# Side-chain substitutions in a minibinder against BCTnown

Target, BCTnown (possibly a single domain): MKYLSDYTQQPQTDLFDELGAFFAFSNNQFDSAKKKGVEYVSLGMGMIVPKNNAKKLIERLDEIQKEGIKQDIAENGKETIIRRELSNHECFYTNDITDCVENLEEYGYSYDDIYQVYRQW

Starting minibinder, 67 residues: SILKRFLEVLEKAAKKLESGELEDIERISEEDYREIARMLRIAEESRDKEDKKIAEDIAIIIADANQ

Structure prediction before any mutation:
């Protein structure tokens, strides 16, 4: 079974390479990856990008996410996605579907859509 | 989730970019180290399969840096 990240990982990797962006979780990684004469900014969580590409990176990451969701829906369908996310977040163990509802909001699935699948489990 | 945390971080960065507050860096900041530490803790404690996959990728990146 594919997850959303399976649709987004390669486009995200290609985008980072195109824009000179990279993750650095230490100063050693930052120093090894940076290029001379380039001004870098941090977008947070170790995500480093040349300053002149920061806006494009942010915008394209959003676009990649939205396209990945479209691909996920087209390939898997609503019920399969809801069941996957309920299982992935262990909602049946916790009896709490809040994370699933939040994660599937961008898919356009309502609380009621998700709850109906949850209660049939 | 790690993905939700990334989206929150990106939203904050977009606002800083629009206001002109996104500063050049020469080193990883204390704030970035705290955010990275939080991400790793989420990955260790999460029951989410996708979070665990992301955590494995992060661990590989960290291991490579120590060589």
């Amino acid at each position: 079974m594919k997850y959303l990240s399976d649709y987004t990982q390669q486009p995200q990797t290609d985008l980072f390479d195109e824009l000179g962006a990279f993750f650095a979780f230490s100063n050693n990684q930052f120093d090894s990856a940076k290029k001379k004469g380039v001004e870098y900014v941090s977008l947070g969580m170790g995500m480093i990008v040349p300053k002149n590409n920061a806006k494009k990176l942010i915008e394209r990451l959003d676009e990649i996410q939205k396209e990945g969701i479209k691909q996920d829906i087209a390939e898997n369908g609503k019920e399969t996605i809801i069941r996957r996310e309920l299982s992935n977040h262990e909602c049946f163990y916790t009896n709490d579907i809040t994370d699933c509802v939040e994660n599937l909001e961008e898919y356009g699935y309502s609380y009621d859509d998700i709850y109906q699948v949850y209660r049939q489990w | 989730s790690i993905l939700k945390r990334f989206l929150e971080v990106l939203e904050k960065a977009a606002k800083k970019l629009e206001s002109g507050e996104l500063e050049d860096i020469e080193r990883i900041s204390e704030e970035d180290y705290r955010e990275i530490a939080r991400m790793l803790r989420i990955a260790e404690e999460s029951r989410d399969k996708e979070d665990k996959k992301i955590a494995e990728d992060i661990a590989i990146i960290i291991a490579d840096a120590n060589q």

The site centered on hydrophobic target residues F23, F25, M45 and M47, flanked by a strand at Y40–G44 and polar groups including N88, E90 and E102. The binder covered it with three helices and their connecting loops. All structures and binding effects here came from computation, not experiment.

Each variant was compared with the parent sequence, meaning the best design up to that point. Residues belong to the binder unless marked as the target's.

## 1. A14->T and I28->H

A14 in helix 1 touched target I58, and I28 in the first loop lay against target S26, N27 and F30. Predicted binding was reduced, and the parent sequence stayed. The variant could not be placed reliably, so a poor match of polar groups to these partly hydrophobic sites is only a conjecture.

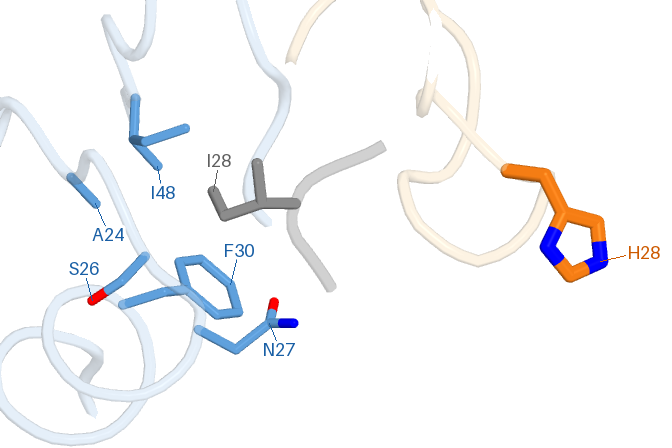
I28->H, overlaid on the parent's pose near target S26, N27 and F30, with the old side chain gray, the new one orange and target residues blue. Dashes in these pictures mark polar contacts in a single prediction; the text counts only contacts that most of the models share.

## 2. V9->Y and R27->P

V9 in helix 1 rested on target G44 and M45, while loop residue R27 touched target N27. The pair was predicted to be strongly deleterious. No dependable complex emerged; tyrosine may have been too bulky, or proline may have distorted the loop.

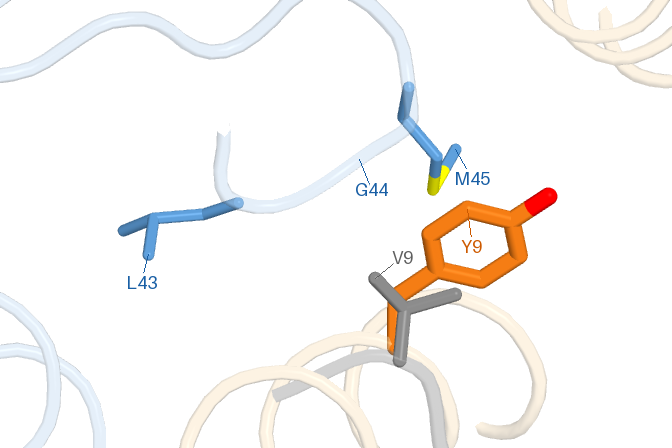
V9->Y beside target L43, G44 and M45.

## 3. L22->Y, R47->Y and I58->L

L22 in the first loop contacted target V41, R47 in the second formed a salt bridge with target E90, and I58 in helix 3 met target F25. Predicted binding fell sharply. The variant's placement was uncertain, though losing a charge pair while reshaping two hydrophobic contacts could account for this.

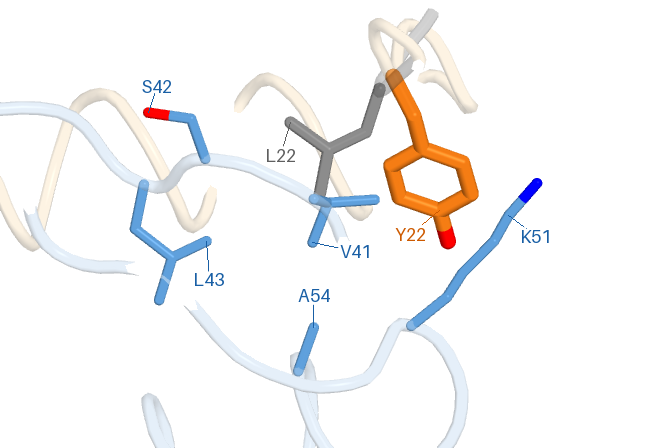
L22->Y near target V41, L43 and K51.

## 4. D24->L, I25->V and E50->G

Loop residue D24 paired with target K51 but lay near the like-charged target E39. I25 nestled against target F30, Y40–S42 and I48, and E50 in helix 3 hydrogen-bonded to target S5 and N88. Predicted binding was essentially unchanged, so the parent sequence stayed.

L24 touched target E39 and K51, while V25 and G50 kept backbone hydrogen bonds to target Y40 and N88, respectively. Such bonds need no particular side chain, which may explain the tolerance.

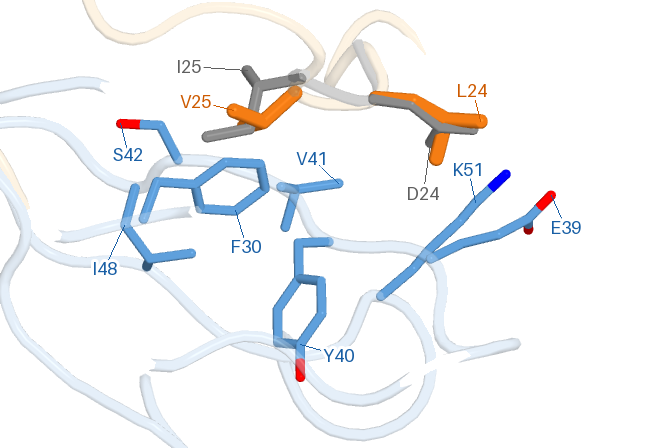
I25->V and D24->L near target F30, E39, Y40 and K51.

## 5. R5->M, D24->A and I25->Q

R5 in helix 1 leaned on target M45, D24 sat between target E39 and K51, and I25 covered target F30 and the strand. Predicted binding improved, and all three substitutions were carried forward.

M5 offered target M45 a nonpolar partner, and A24 touched target E39 without charge repulsion. Q25 kept the backbone bond to target Y40 but lost most of its packing, so the other two changes may have outweighed a cost there.

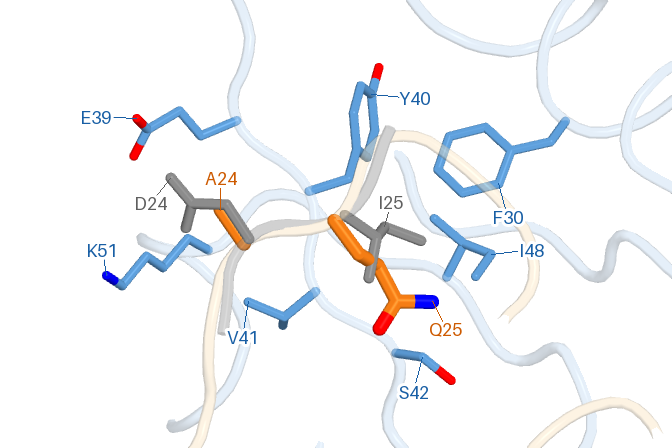
I25->Q and D24->A near target F30, E39, Y40 and K51.

## 6. F6->Y, D32->H and I61->M

F6 in helix 1 contacted target M47, and I61 in helix 3 grazed target F23. D32 in helix 2 hydrogen-bonded to target S42 and the target backbone at M45 and G46. This set was predicted to be deleterious.

Y6 added target M45, and M61 reached target F25. H32 kept the bond to target S42 but traded its other two for one to target A24, perhaps suiting this turn less well than a compact carboxylate.

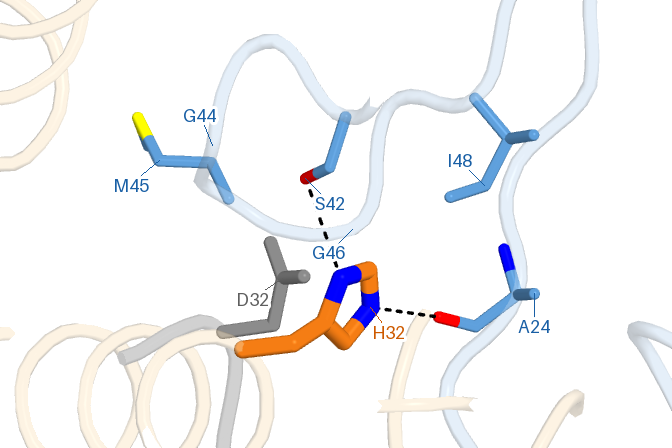
D32->H among target A24, S42, M45 and G46.

## 7. L3->R and L7->R

In helix 1, L3 only brushed target L4 and Q65, and L7 lay on target Q65. The substitutions were predicted to be beneficial and joined the parent sequence.

R3 packed against target L4 and hydrogen-bonded to the backbone of target N103, while R7 formed a salt bridge with target E106. Long, positive side chains probably suited this acidic edge better than leucines.

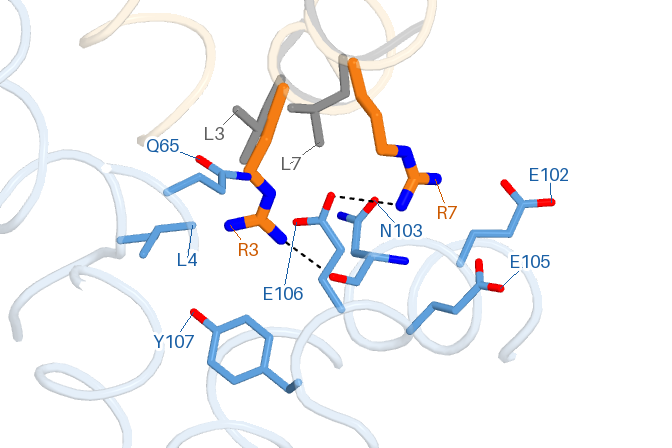
L3->R and L7->R near target L4, Q65, N103 and E106.

## 8. Q25->I and D64->L

Q25 touched target S42 and made the backbone bond to target Y40; D64 in helix 3 had no consistent partner. Predicted binding improved, and both substitutions were kept.

I25 retained that bond and covered target F30 and Y40–S42, whereas L64 merely grazed target T13. Restored hydrophobic packing is the likelier explanation, although the two effects were not separated.

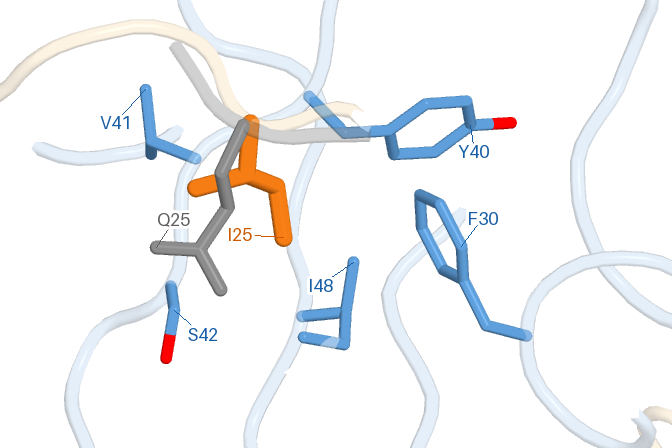
Q25->I beside target F30, Y40, V41 and S42.

## 9. E26->L and E35->L

Loop residue E26 skimmed target F30. E35 in helix 2 lay against target M45 and hydrogen-bonded to its backbone. Predicted binding was greatly reduced.

Both leucines kept the same neighbors, but L35 could not make the hydrogen bond. That may have left a target backbone group covered without a polar partner.

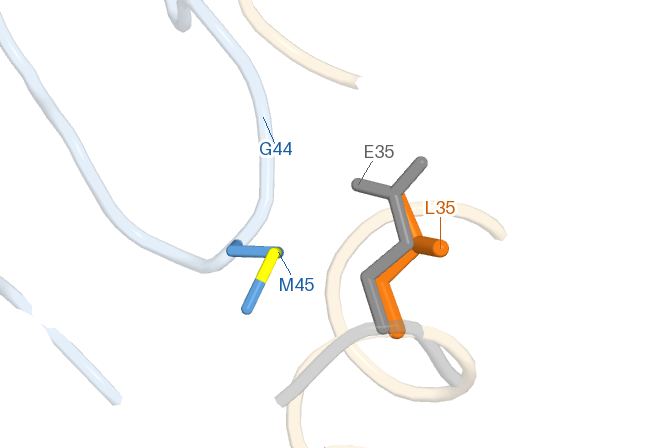
E35->L beside target G44 and M45.

## 10. I36->R, L40->V and D48->P

In helix 2, I36 contacted target F25, M45 and G46, and L40 also met target F25. Loop residue D48 hydrogen-bonded to target N88 and H89. The combination was predicted to be highly deleterious.

R36 kept only target F25, V40 made no steady contact, and P48 lost both bonds. Charge in the hydrophobic center and the loss of a polar anchor could each have contributed.

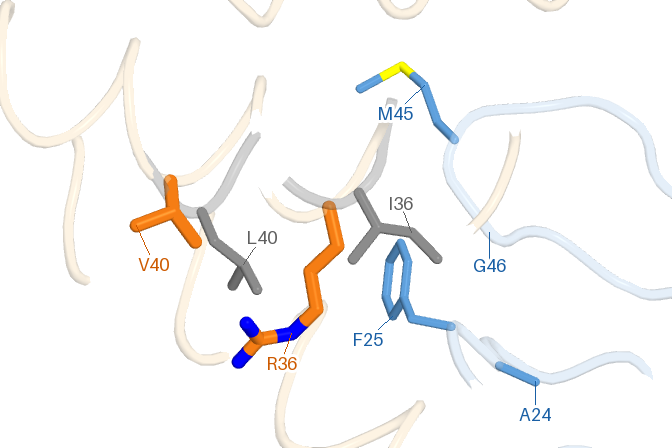
I36->R and L40->V near target F25, M45 and G46.

## 11. A24->L and Y33->L

A24 touched target E39, while Y33 in helix 2 rested on target S26 and hydrogen-bonded to target N27. The variant had reduced predicted binding.

L24 added contact with target K51, but L33 hardly reached the surface. Since leucine at 24 was tolerated in variant 4, the lost tyrosine interactions seem the more likely cause.

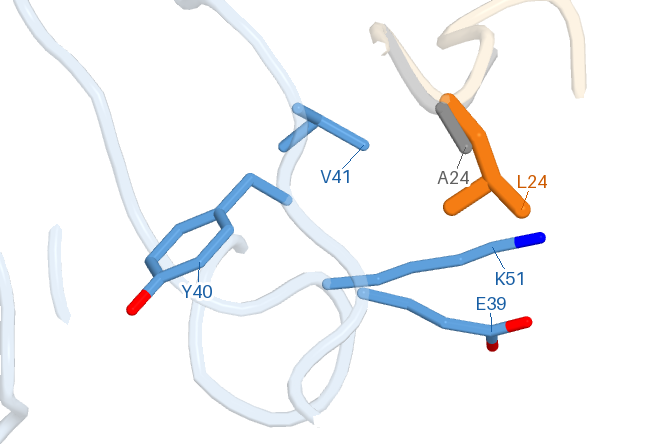
A24->L near target E39 and K51.

## 12. R7->D and R47->F

R7 formed a salt bridge with target E106; R47 formed one with target E90 and also touched target Y93. Replacing both was predicted to be deleterious.

D7 hydrogen-bonded to target Q65 but put negative charge near target E106, and F47 lay on target E90 with no charge to pair. Both glutamates plausibly prefer a positive partner.

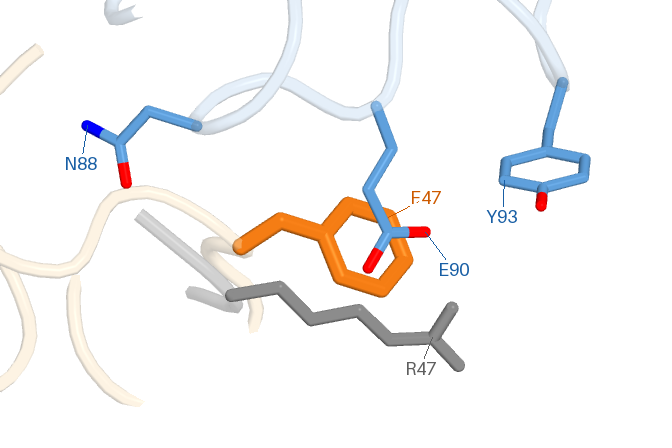
R47->F near target N88, E90 and Y93.

## 13. D32->S and E50->M

D32 hydrogen-bonded to target S42 and touched target G44. E50 contacted target Y3 and bonded to the target backbone at L4 and S5. A large reduction in predicted binding followed.

S32 scarcely reached target S42, and M50 kept only target Y3. Glycine at 50 was tolerated in variant 4, so the shortened residue 32 or a poorly fitting methionine may have mattered more than losing glutamate.

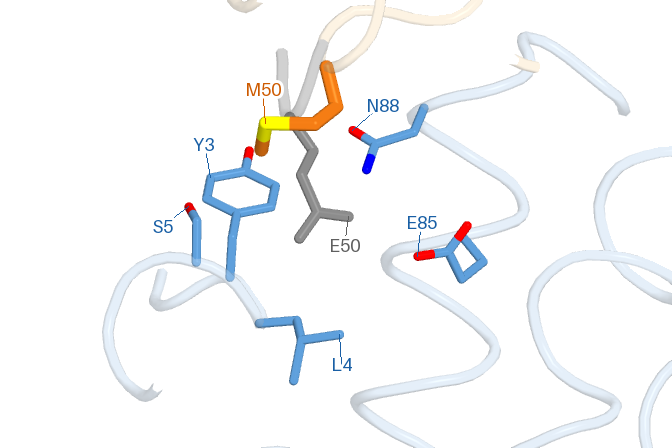
E50->M near target Y3, L4 and S5.

## 14. I28->F and K53->E

I28 lay against target S26, N27, F30 and I48. K53 in helix 3 touched target Y3 and paired with target D6. The substitutions were predicted to be neutral and were not retained.

F28 added target A24 and G46, while E53 bonded to target S5 but sat near the like-charged target D6. The effects may have canceled, or both may have been small.

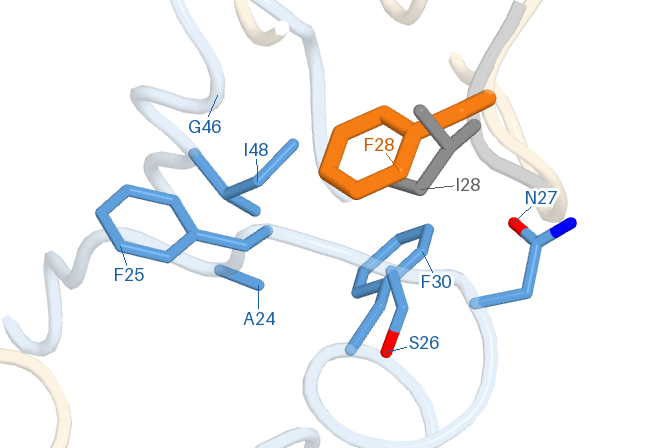
I28->F among target A24, F30, G46 and I48.

## 15. I28->F and I42->V

I28 occupied its site by target F30 and I48, and I42 in helix 2 had no regular target contact. Predicted binding stayed about the same, as did the parent sequence.

F28 again reached target A24 and G46, and V42 remained outside the interface. Phenylalanine thus seemed acceptable at 28, but its extra contacts brought no evident gain.

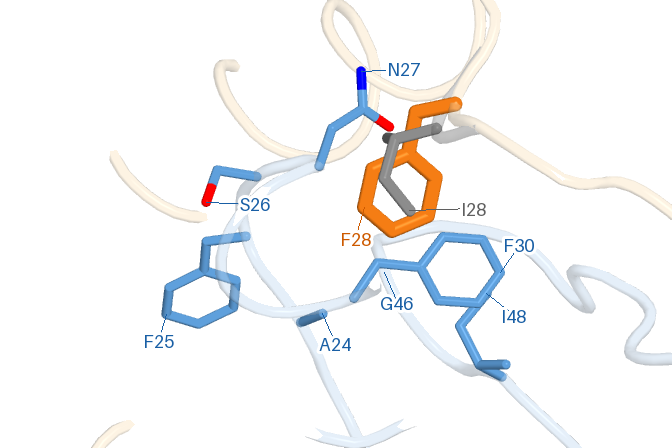
I28->F beside target S26, N27, F30 and I48.

## 16. M5->Y, I25->V and D57->E

M5 contacted target M45, I25 covered target F30 and the strand, and D57 in helix 3 touched target Q9. Together the substitutions reduced predicted binding.

Y5 stayed on target M45, but V25 lost target F30 and E57 lost target Q9. Valine was tolerated in variant 4, where it still reached target F30, so the loss cannot be assigned to it alone.

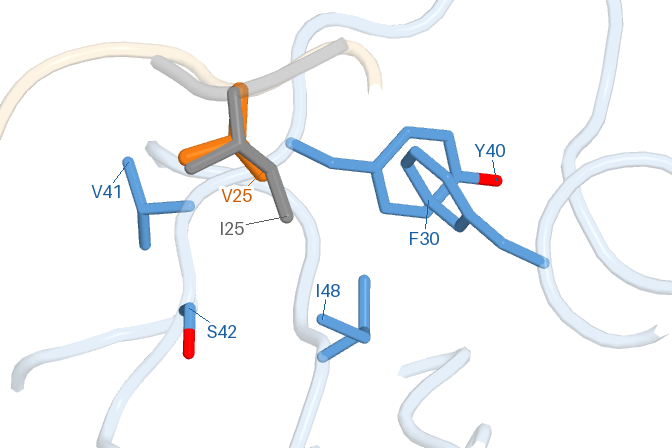
I25->V near target F30, Y40, V41 and S42.

## 17. V9->N, I25->F and R47->N

V9 sat on target G44 and M45, I25 on target F30 and the strand, and R47 on target E90 and Y93. Predicted binding dropped steeply.

N9 kept only target M45, and N47 lost the salt bridge. F25 reached target I48, while neighboring I28 lost target F30 and I48, suggesting crowding. Any of these changes could have contributed.

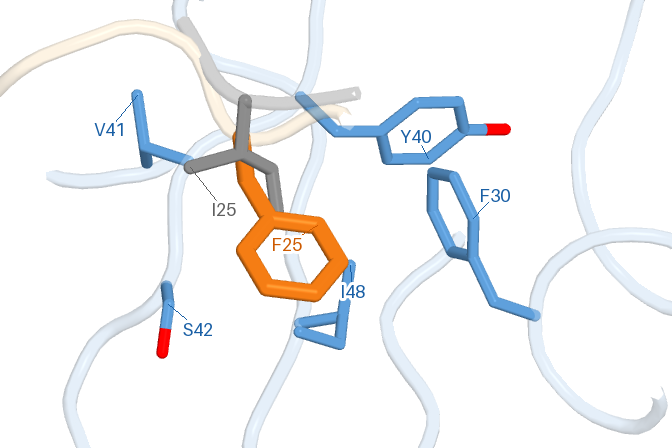
I25->F near target F30, V41, S42 and I48.

## The resulting design and the target's preferences

Variant 8 was the best overall, with predicted binding greatly improved over the start. It carried L3->R, R5->M, L7->R, D24->A and D64->L, with isoleucine back at 25.

Final sequence: SIRKMFREVLEKAAKKLESGELEAIERISEEDYREIARMLRIAEESRDKEDKKIAEDIAIIIALANQ

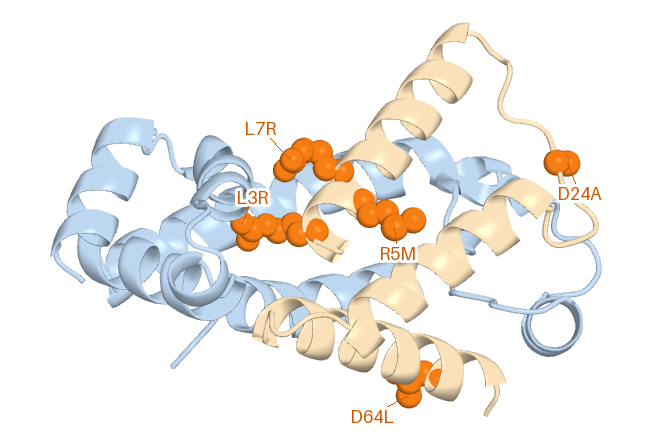
The final complex, with the target pale blue, the binder pale orange and side chains that differ from the start as orange spheres.

Because substitutions came in groups, preferences at single positions remain inferences. The predictions favored a nonpolar center, with M5, F6, V9, I36, L40 and I58 over target F23, F25, M45 and M47. Beside target F30, they favored isoleucine at 25 and accepted isoleucine or phenylalanine at 28.

Around that center, they favored arginines at 3, 7 and 47 near the target's acidic edge, an uncharged residue at 24, and hydrogen-bonding side chains at D32, Y33, E35 and D48. They argued against bulky or polar residues at 9, charge at 36, an acid facing target E106, and trading those hydrogen bonds for hydrophobic contact alone.